The target is a bacterial acylphosphatase, a small enzyme that hydrolyses acyl phosphates. The site addressed by this nanobody comprises an exposed β-strand edge, the helix beside it and nearby N-terminal residues.

Target sequence: MKHFNITITGKVQGVFFRKYTLEQAIQLGVKGFVRNEPNGNVYCEVEGEGLELQQFIEWCQKGSPMSDVAKVEIVEGVFRGFTHFTIQR

Starting nanobody: EVQLVESGGGVVQPGGSLRLSCAASGFTFSDYRMEWVRQAPGKGPEWVSSIMPSGSIVLYADSVKGRFTISRDNSKNTLYLQMNSLRPEDTALYYCARGPRGGLFLFDGYFDYSSQGTLVTVSS

Structure prediction before any mutation:
């Protein structure tokens, strides 16, 4: 189990990004949260196994249908033990 | 022949900045994940940052987050590391490395070629 802090930059707010992120997280079985940031970025923290995390990150680069993802920045963090994936404010 | 040649090291005061470059030749640079690794005196190698072939996915060690920025220019076959807010504990030999073309980047901690390294010293 690993923990990643992910910052997603681009045209990523107002395009249902968080809704699609939640759907992907449930499908892959990864836990954590996603939120919009005041600066226009999407921020998430995600926990899971390596393969599921890699698939989640690859999805983040693709993004929601109307998004335009410019960059995905990832920092490994300390495992926190999330039990669900949620949308935060 | 695969070659990686880094430059930009030197001596800087705490809080200062340096930009490292790594010129690649002998392979299709844009197909490969690239790495920065450092080795402090008396310690083993420490992974610093990775960048995927397109440059759109970047990863950082927690120890350098928010201070270092990895980038690449595939048209110039060059990898970069912008180091800001440098601390004495960043003192190390820094080298660039080529990751394998395939595999899972989260579990693929090995590289097949590396540069000789450039010394970065952060001291007053």
């Amino acid at each position: 189990m690993k923990h990643f802090n992910i910052t997603i930059t681009g045209k990523v707010q107002g395009v249902f990004f968080r809704k699609y992120t939640l759907e992907q997280a449930i499908q892959l079985g990864v836990k954590g949260f996603v939120r919009n940031e005041p600066n226009g970025n999407v921020y998430c923290e995600v926990e899971g196994e390596g393969l599921e995390l890699q698939q989640f990150i690859e999805w983040c680069q693709k993004g929601s249908p109307m998004s335009d993802v410019a960059k995905v920045e990832i920092v490994e963090g300390v495992f926190r033990g999330f039990t669900h994936f949620t949308i935060q404010r | 022949e695969v070659q990686l040649v880094e430059s930009g090291g030197g001596v800087v005061q705490p809080g200062g900045s340096l930009r490292l470059s790594c010129a690649a030749s002998g392979f299709t640079f844009s197909d490969y994940r690239m790495e920065w690794v450092r080795q402090a005196p008396g310690k083993g190698p420490e992974w610093v940052s990775s960048i995927m072939p397109s440059g759109s996915i970047v990863l950082y060690a927690d120890s350098v987050k928010g201070r270092f920025t990895i980038s690449r220019d595939n048209s110039k076959n060059t990898l970069y590391l912008q180091m800001n807010s440098l601390r004495p504990e960043d003192t190390a030999l820094y080298y660039c490395a080529r990751g394998p073309r395939g595999g899972l980047f989260l579990f693929d901690g090995y590289f097949d070629y590396s540069s000789q390294g450039t010394l970065v010293t952060v001291s007053s």

All structures and outcomes here are computed predictions, with no laboratory measurement behind them. Numbering is sequential along each chain and follows no antibody scheme.

In the starting design, the first running best, binder Ser56, Val58 and Tyr60 in the CDR2 region pair their backbones with target Val72 and Ile74. Binder Ile57 rests against target Ile57 and Gln61 on the helix, while CDR3 covers the beginning of that helix.

S54T leaves predicted affinity about the same. Serine and threonine at this CDR2 position both only graze target Gln61, so the extra methyl group appears to add nothing. The edit is not kept.

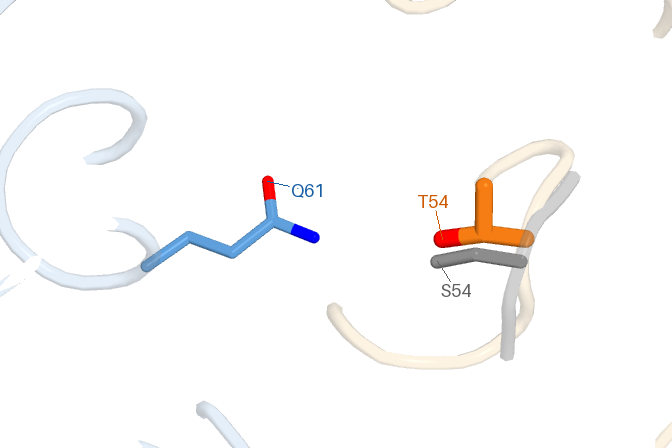
S54T beside target Gln61, with the old side chain gray, the new one orange and the target's residues blue. Only one of the repeated predictions is pictured each time, with dashes for its possible hydrogen bonds; a bond that most other predictions lack is treated as absent in the text.

L106I+G109R, in CDR3, gives a predicted gain and becomes the running best. Binder Ile106 settles against target Gln54, which leucine only brushed, although binder Leu104 loses that contact. Arg109 forms a salt bridge with target Glu76 where glycine had no steady partner. The packing, the charge pairing or both may be responsible.

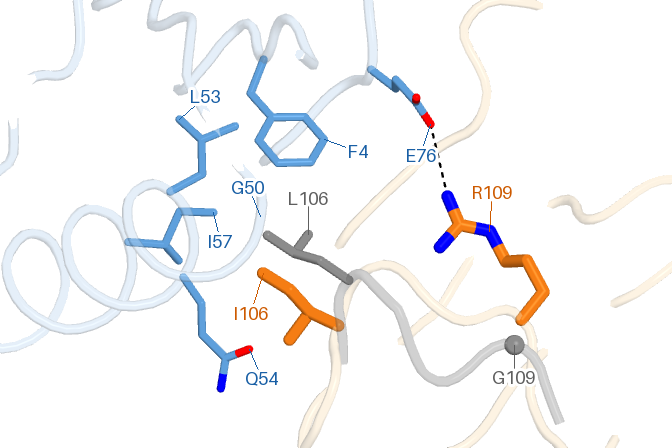
L106I+G109R with target residues including Gln54, Ile57 and Glu76.

I57F is expected to be a far weaker binder. The original isoleucine fits against target Ile57 and Gln61, whereas the phenylalanine design cannot be placed reliably. A rigid ring may be too bulky for this spot between helix and strand.

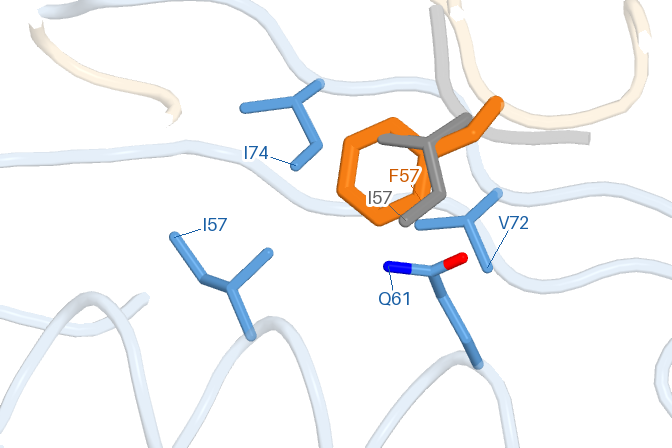
I57F among target Ile57, Gln61, Val72 and Ile74.

S54N+L59N underperforms in silico. Binder Asn54 loses serine's faint touch on target Gln61, and Asn59 still lies on target Ile74. An amide is plausibly a poorer partner than leucine for that nonpolar side chain, but the two edits are not separated.

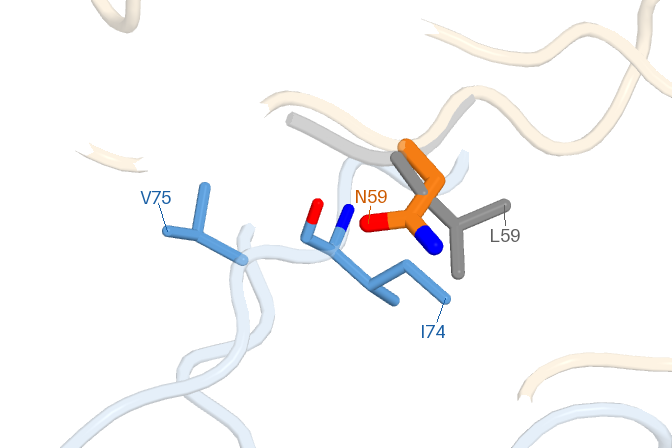
L59N beside target Ile74 and Val75.

V58D is expected to reduce affinity. Aspartate keeps the backbone pairing and adds a salt bridge to target Lys71, but valine's packing on target Glu73 disappears, as does the hydrogen bond from binder Ser56 to target Gln61. Repulsion from Glu73 and aspartate's low strand propensity may outweigh the new bridge.

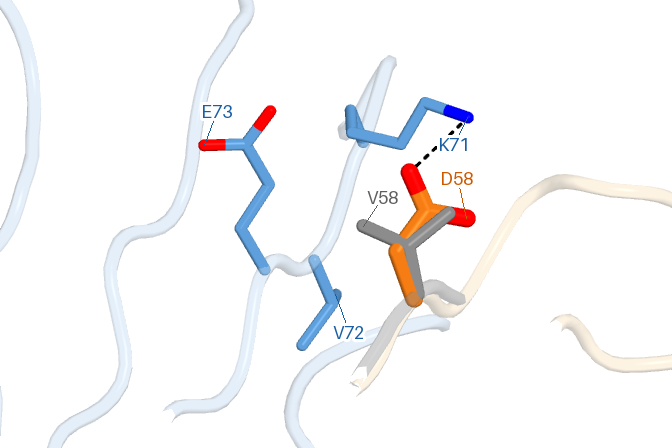
V58D across from target Lys71, Val72 and Glu73.

I57Y brings a large predicted loss. Isoleucine's contacts with target Ile57 and Gln61 give way to an uncertain binding arrangement. As with phenylalanine, the site seems to accommodate an aromatic ring poorly.

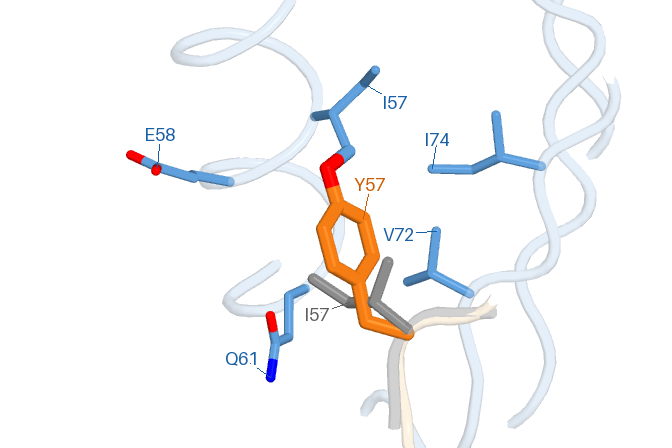
I57Y near target Ile57, Glu58, Gln61, Val72 and Ile74.

I57L+F105Q performs about as well as the running best in silico and is set aside. Binder Leu57 retains the helix contacts and also reaches target Val72 and Ile74, suggesting that another aliphatic residue of the same size fits. In CDR3, Gln105 only skims target Gln54, as phenylalanine did.

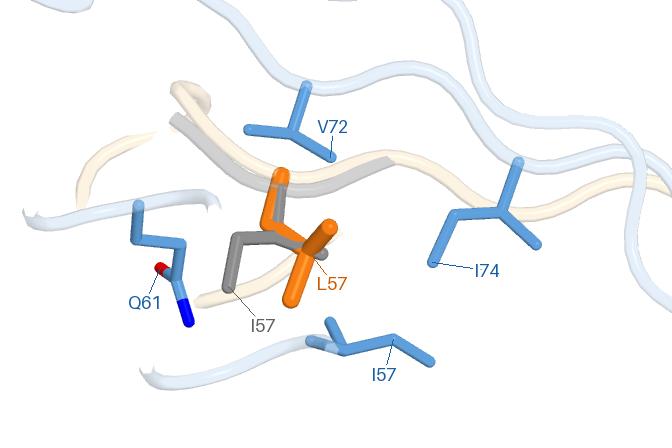
I57L among target Ile57, Gln61, Val72 and Ile74.

With V58T, no clear change is predicted, and valine stays. Threonine gives up packing on target Lys71 and Glu73 but preserves the backbone bonds to Val72 and Ile74. Its β-branched shape probably supports the strand as valine's does.

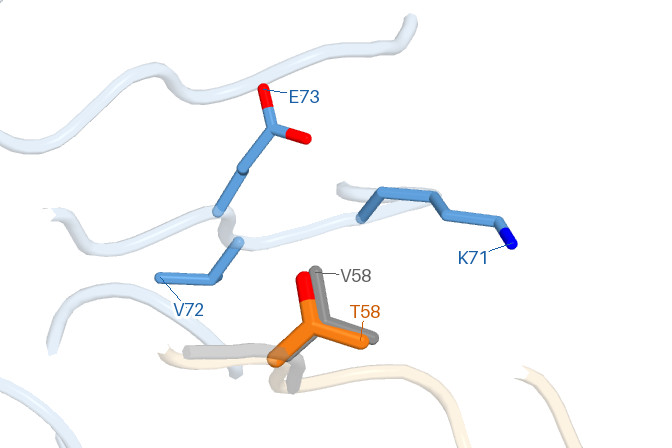
V58T across from target Lys71, Val72 and Glu73.

S56L+F105T is neutral in silico and is not carried forward. Binder Leu56 trades serine's hydrogen bond to target Gln61 for added contact with Ala70, perhaps an even exchange, while the backbone bond survives. Binder Thr105, like phenylalanine, has little contact with target Gln54.

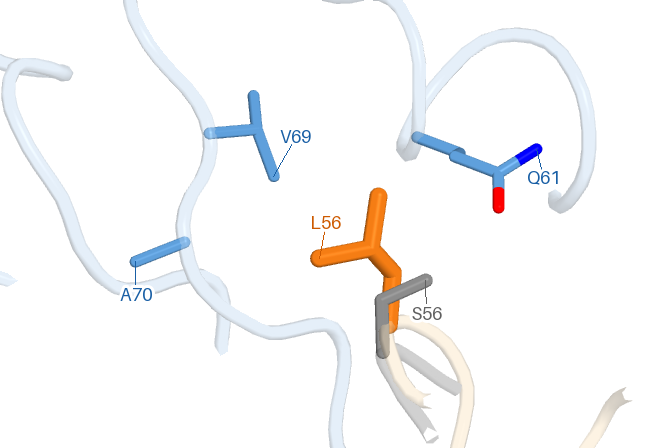
S56L near target Gln61, Val69 and Ala70.

V58T+P100L is expected to bind much like the running best, which stands. Binder Thr58 again maintains the strand pairing, and neither proline nor leucine at CDR3 position 100 engages the target steadily.

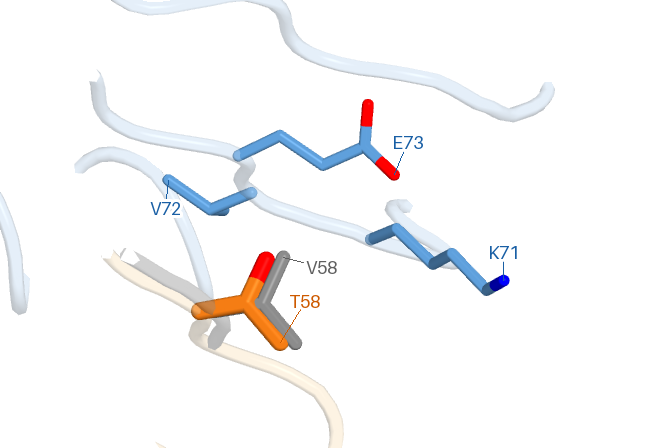
V58T with target Lys71, Val72 and Glu73.

S54D+D108S underperforms by a wide margin in silico. Binder Asp54 loses only a glancing contact with target Gln61, and position 108 has no steady partner before or after. The contacts do not explain so large a drop.

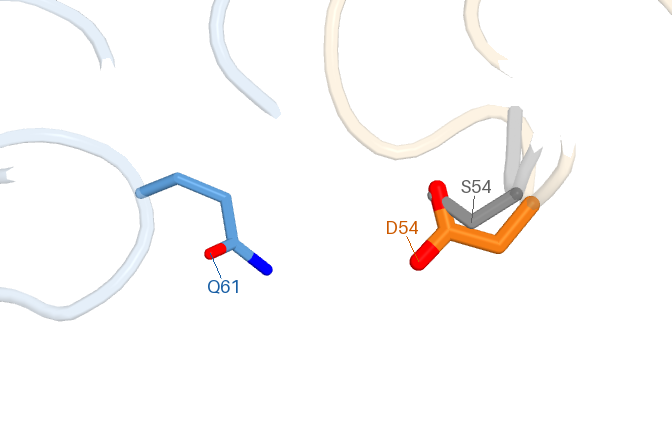
S54D beside target Gln61.

S56W+I57S is expected to reduce affinity sharply. The original residues both contact target Gln61 and help span helix and strand, but the edited design yields no dependable pose. Crowding by tryptophan, loss of isoleucine's nonpolar bulk or both could be the cause.

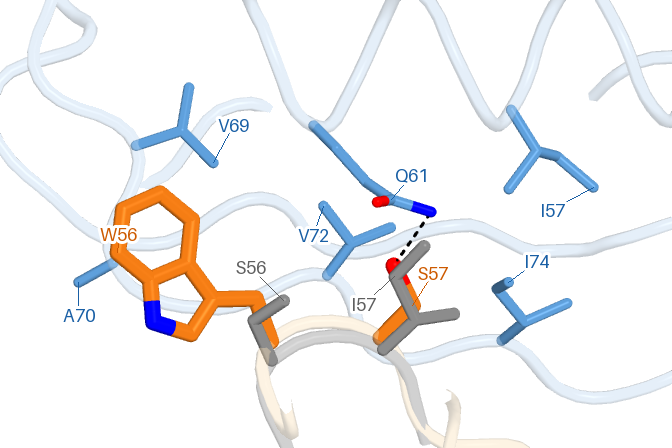
S56W+I57S with target residues including Ile57, Gln61, Ala70 and Val72.

For I57F+I106L, the predicted loss is large. Binder Phe57 adds contacts with target Val72 and Ile74, and Leu106 extends to target Phe4 and Ile57, yet binder Ser56 loses its hydrogen bond to Gln61. Given the result for I57F alone, the ring is the likelier cause. Touching more residues need not mean fitting better.

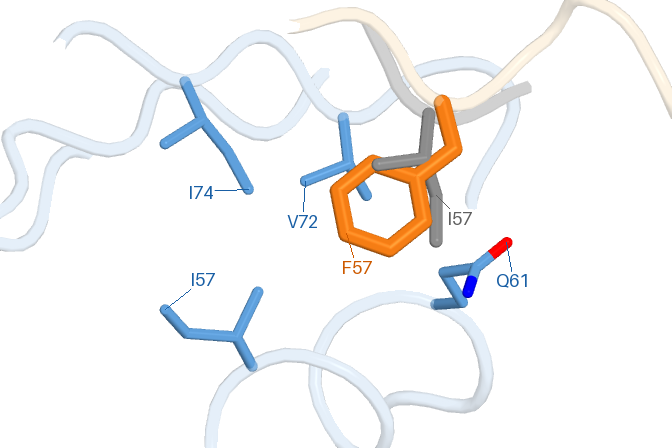
I57F with target Ile57, Gln61, Val72 and Ile74.

F105T+I106T is expected to be a weaker binder. Position 105 remains marginal, while binder Thr106 only brushes target Gln54, where isoleucine packed. New helix contacts from binder Leu104 evidently do not compensate. Since F105T appeared earlier in a neutral design, the smaller, more polar residue at 106 is the more plausible cause.

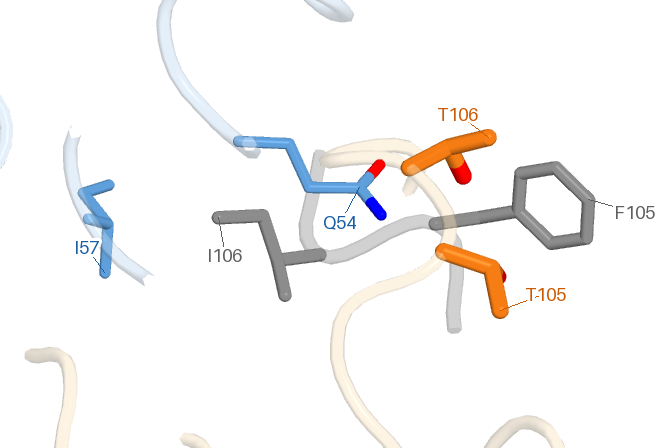
F105T+I106T beside target Gln54 and Ile57.

S56T outperforms the running best in silico and replaces it. Threonine keeps the backbone bond to target Val72 and the packing on Gln61, loses serine's hydrogen bond to Gln61, and gains contact with target Lys71. Its added methyl group and preference for strand geometry may both suit this end of the paired segment.

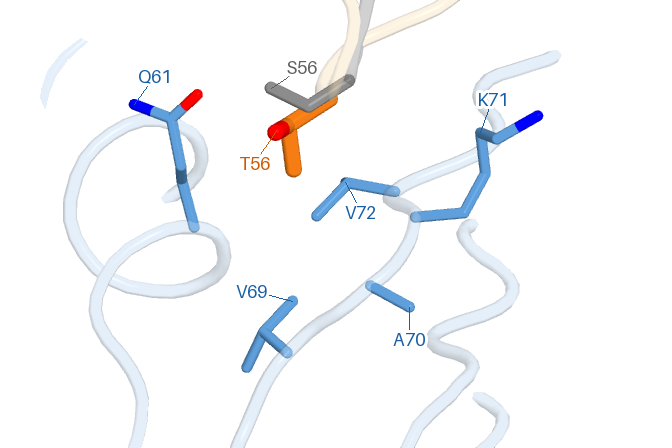
S56T with target residues including Gln61, Lys71 and Val72.

P100L+F107W is expected to enhance affinity, and both edits are carried forward. Binder Phe107 reached target Lys2 and Gly50, whereas Trp107 spreads across target Lys2, Phe4, Leu53, Gln54 and Ile57. The broad indole seems well matched to this largely nonpolar patch. Binder Leu100 still has no steady contact and was earlier part of a neutral pair, so tryptophan is the likelier contributor, though it is not tested alone.

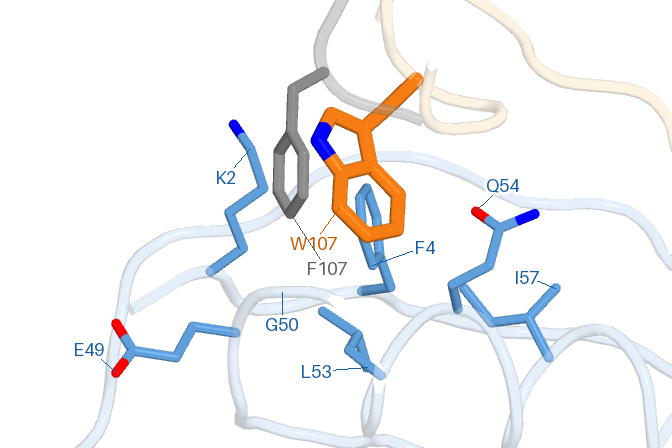
F107W with target residues including Lys2, Phe4, Leu53, Gln54 and Ile57.

A large predicted loss follows from G55Y+W107Y. Binder Tyr55 loses glycine's backbone hydrogen bond to target Lys71, and its neighbours Thr56 and Val58 also lose their packing there. Binder Tyr107 leaves the tryptophan's patch for target Gly50 and the backbone of Leu51. A disturbed CDR2 turn and reduced nonpolar burial are both plausible explanations.

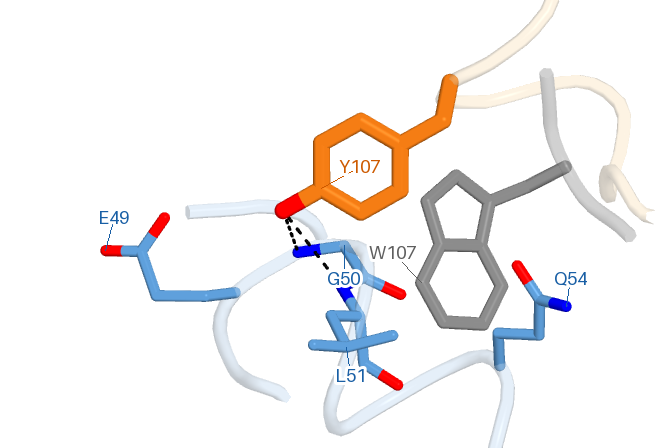
W107Y near target Glu49, Gly50, Leu51 and Gln54, with the old binder laid onto the new pose.

L59T+W107Q is expected to be a much weaker binder. Binder Thr59 still meets target Ile74, but Gln107 retains only target Lys2 from among tryptophan's partners. This points to the value of a large nonpolar surface at 107, although the edit at 59 may also carry a cost.

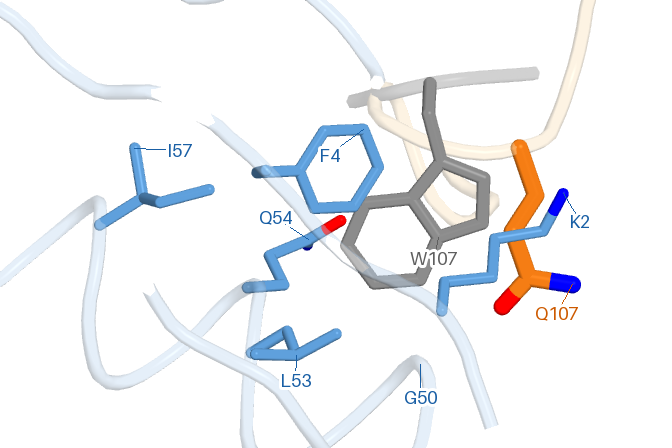
W107Q with target residues including Lys2, Phe4, Leu53 and Ile57.

S54T+I106N underperforms heavily in silico. In the running best, binder Ser54 now hydrogen-bonds to target Gln61, and Ile106 lies against target Gln54 and Ile57, with a backbone bond to Gln54. Thr54 keeps only a faint touch, and Asn106 has no steady contact. S54T was neutral earlier, which casts suspicion on asparagine, but serine had no such bond to lose then.

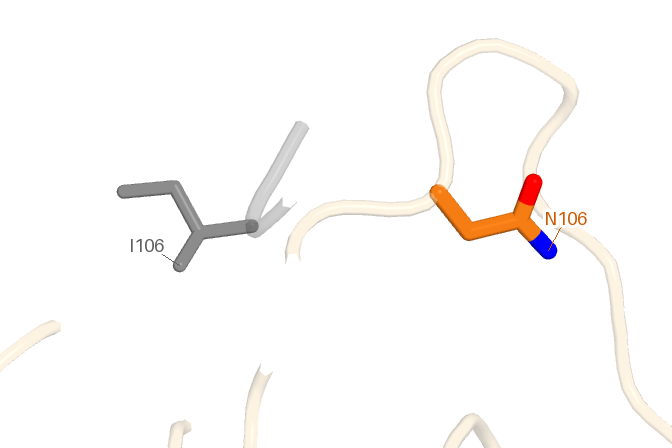
I106N with the old binder laid onto the new pose and no target residue close enough to draw.

The overall best design is S56T+P100L+L106I+F107W+G109R. It is expected to be a far stronger binder than the start, and its interface is predicted with confidence.

Final nanobody: EVQLVESGGGVVQPGGSLRLSCAASGFTFSDYRMEWVRQAPGKGPEWVSSIMPSGTIVLYADSVKGRFTISRDNSKNTLYLQMNSLRPEDTALYYCARGLRGGLFIWDRYFDYSSQGTLVTVSS

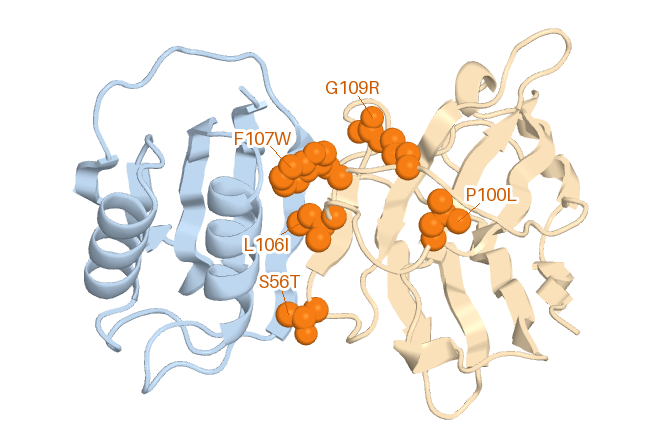
The final complex, with the target pale blue, the binder pale orange and side chains that differ from the start as orange spheres.

Against this target, the predictions favor a binder that pairs with the exposed strand and covers the adjacent helix. Binder positions 56, 58 and 60 supply backbone bonds to target Val72 and Ile74, with threonine preferred at 56 and valine or threonine at 58. Position 57 calls for a medium aliphatic side chain, isoleucine or apparently leucine. In CDR3, the favored combination is Ile106 on the helix, Trp107 across the patch around target Phe4 and Leu53, and Arg109 opposite target Glu76. Binder positions 100 and 105 appear tolerant.

The predictions disfavor aromatic rings at binder position 57 and aspartate at 58, even with its salt bridge. On the less direct evidence of paired edits, they also argue against more polar replacements at 106 and 107, and for retaining the binder's Ser54, Gly55, Leu59 and Asp108.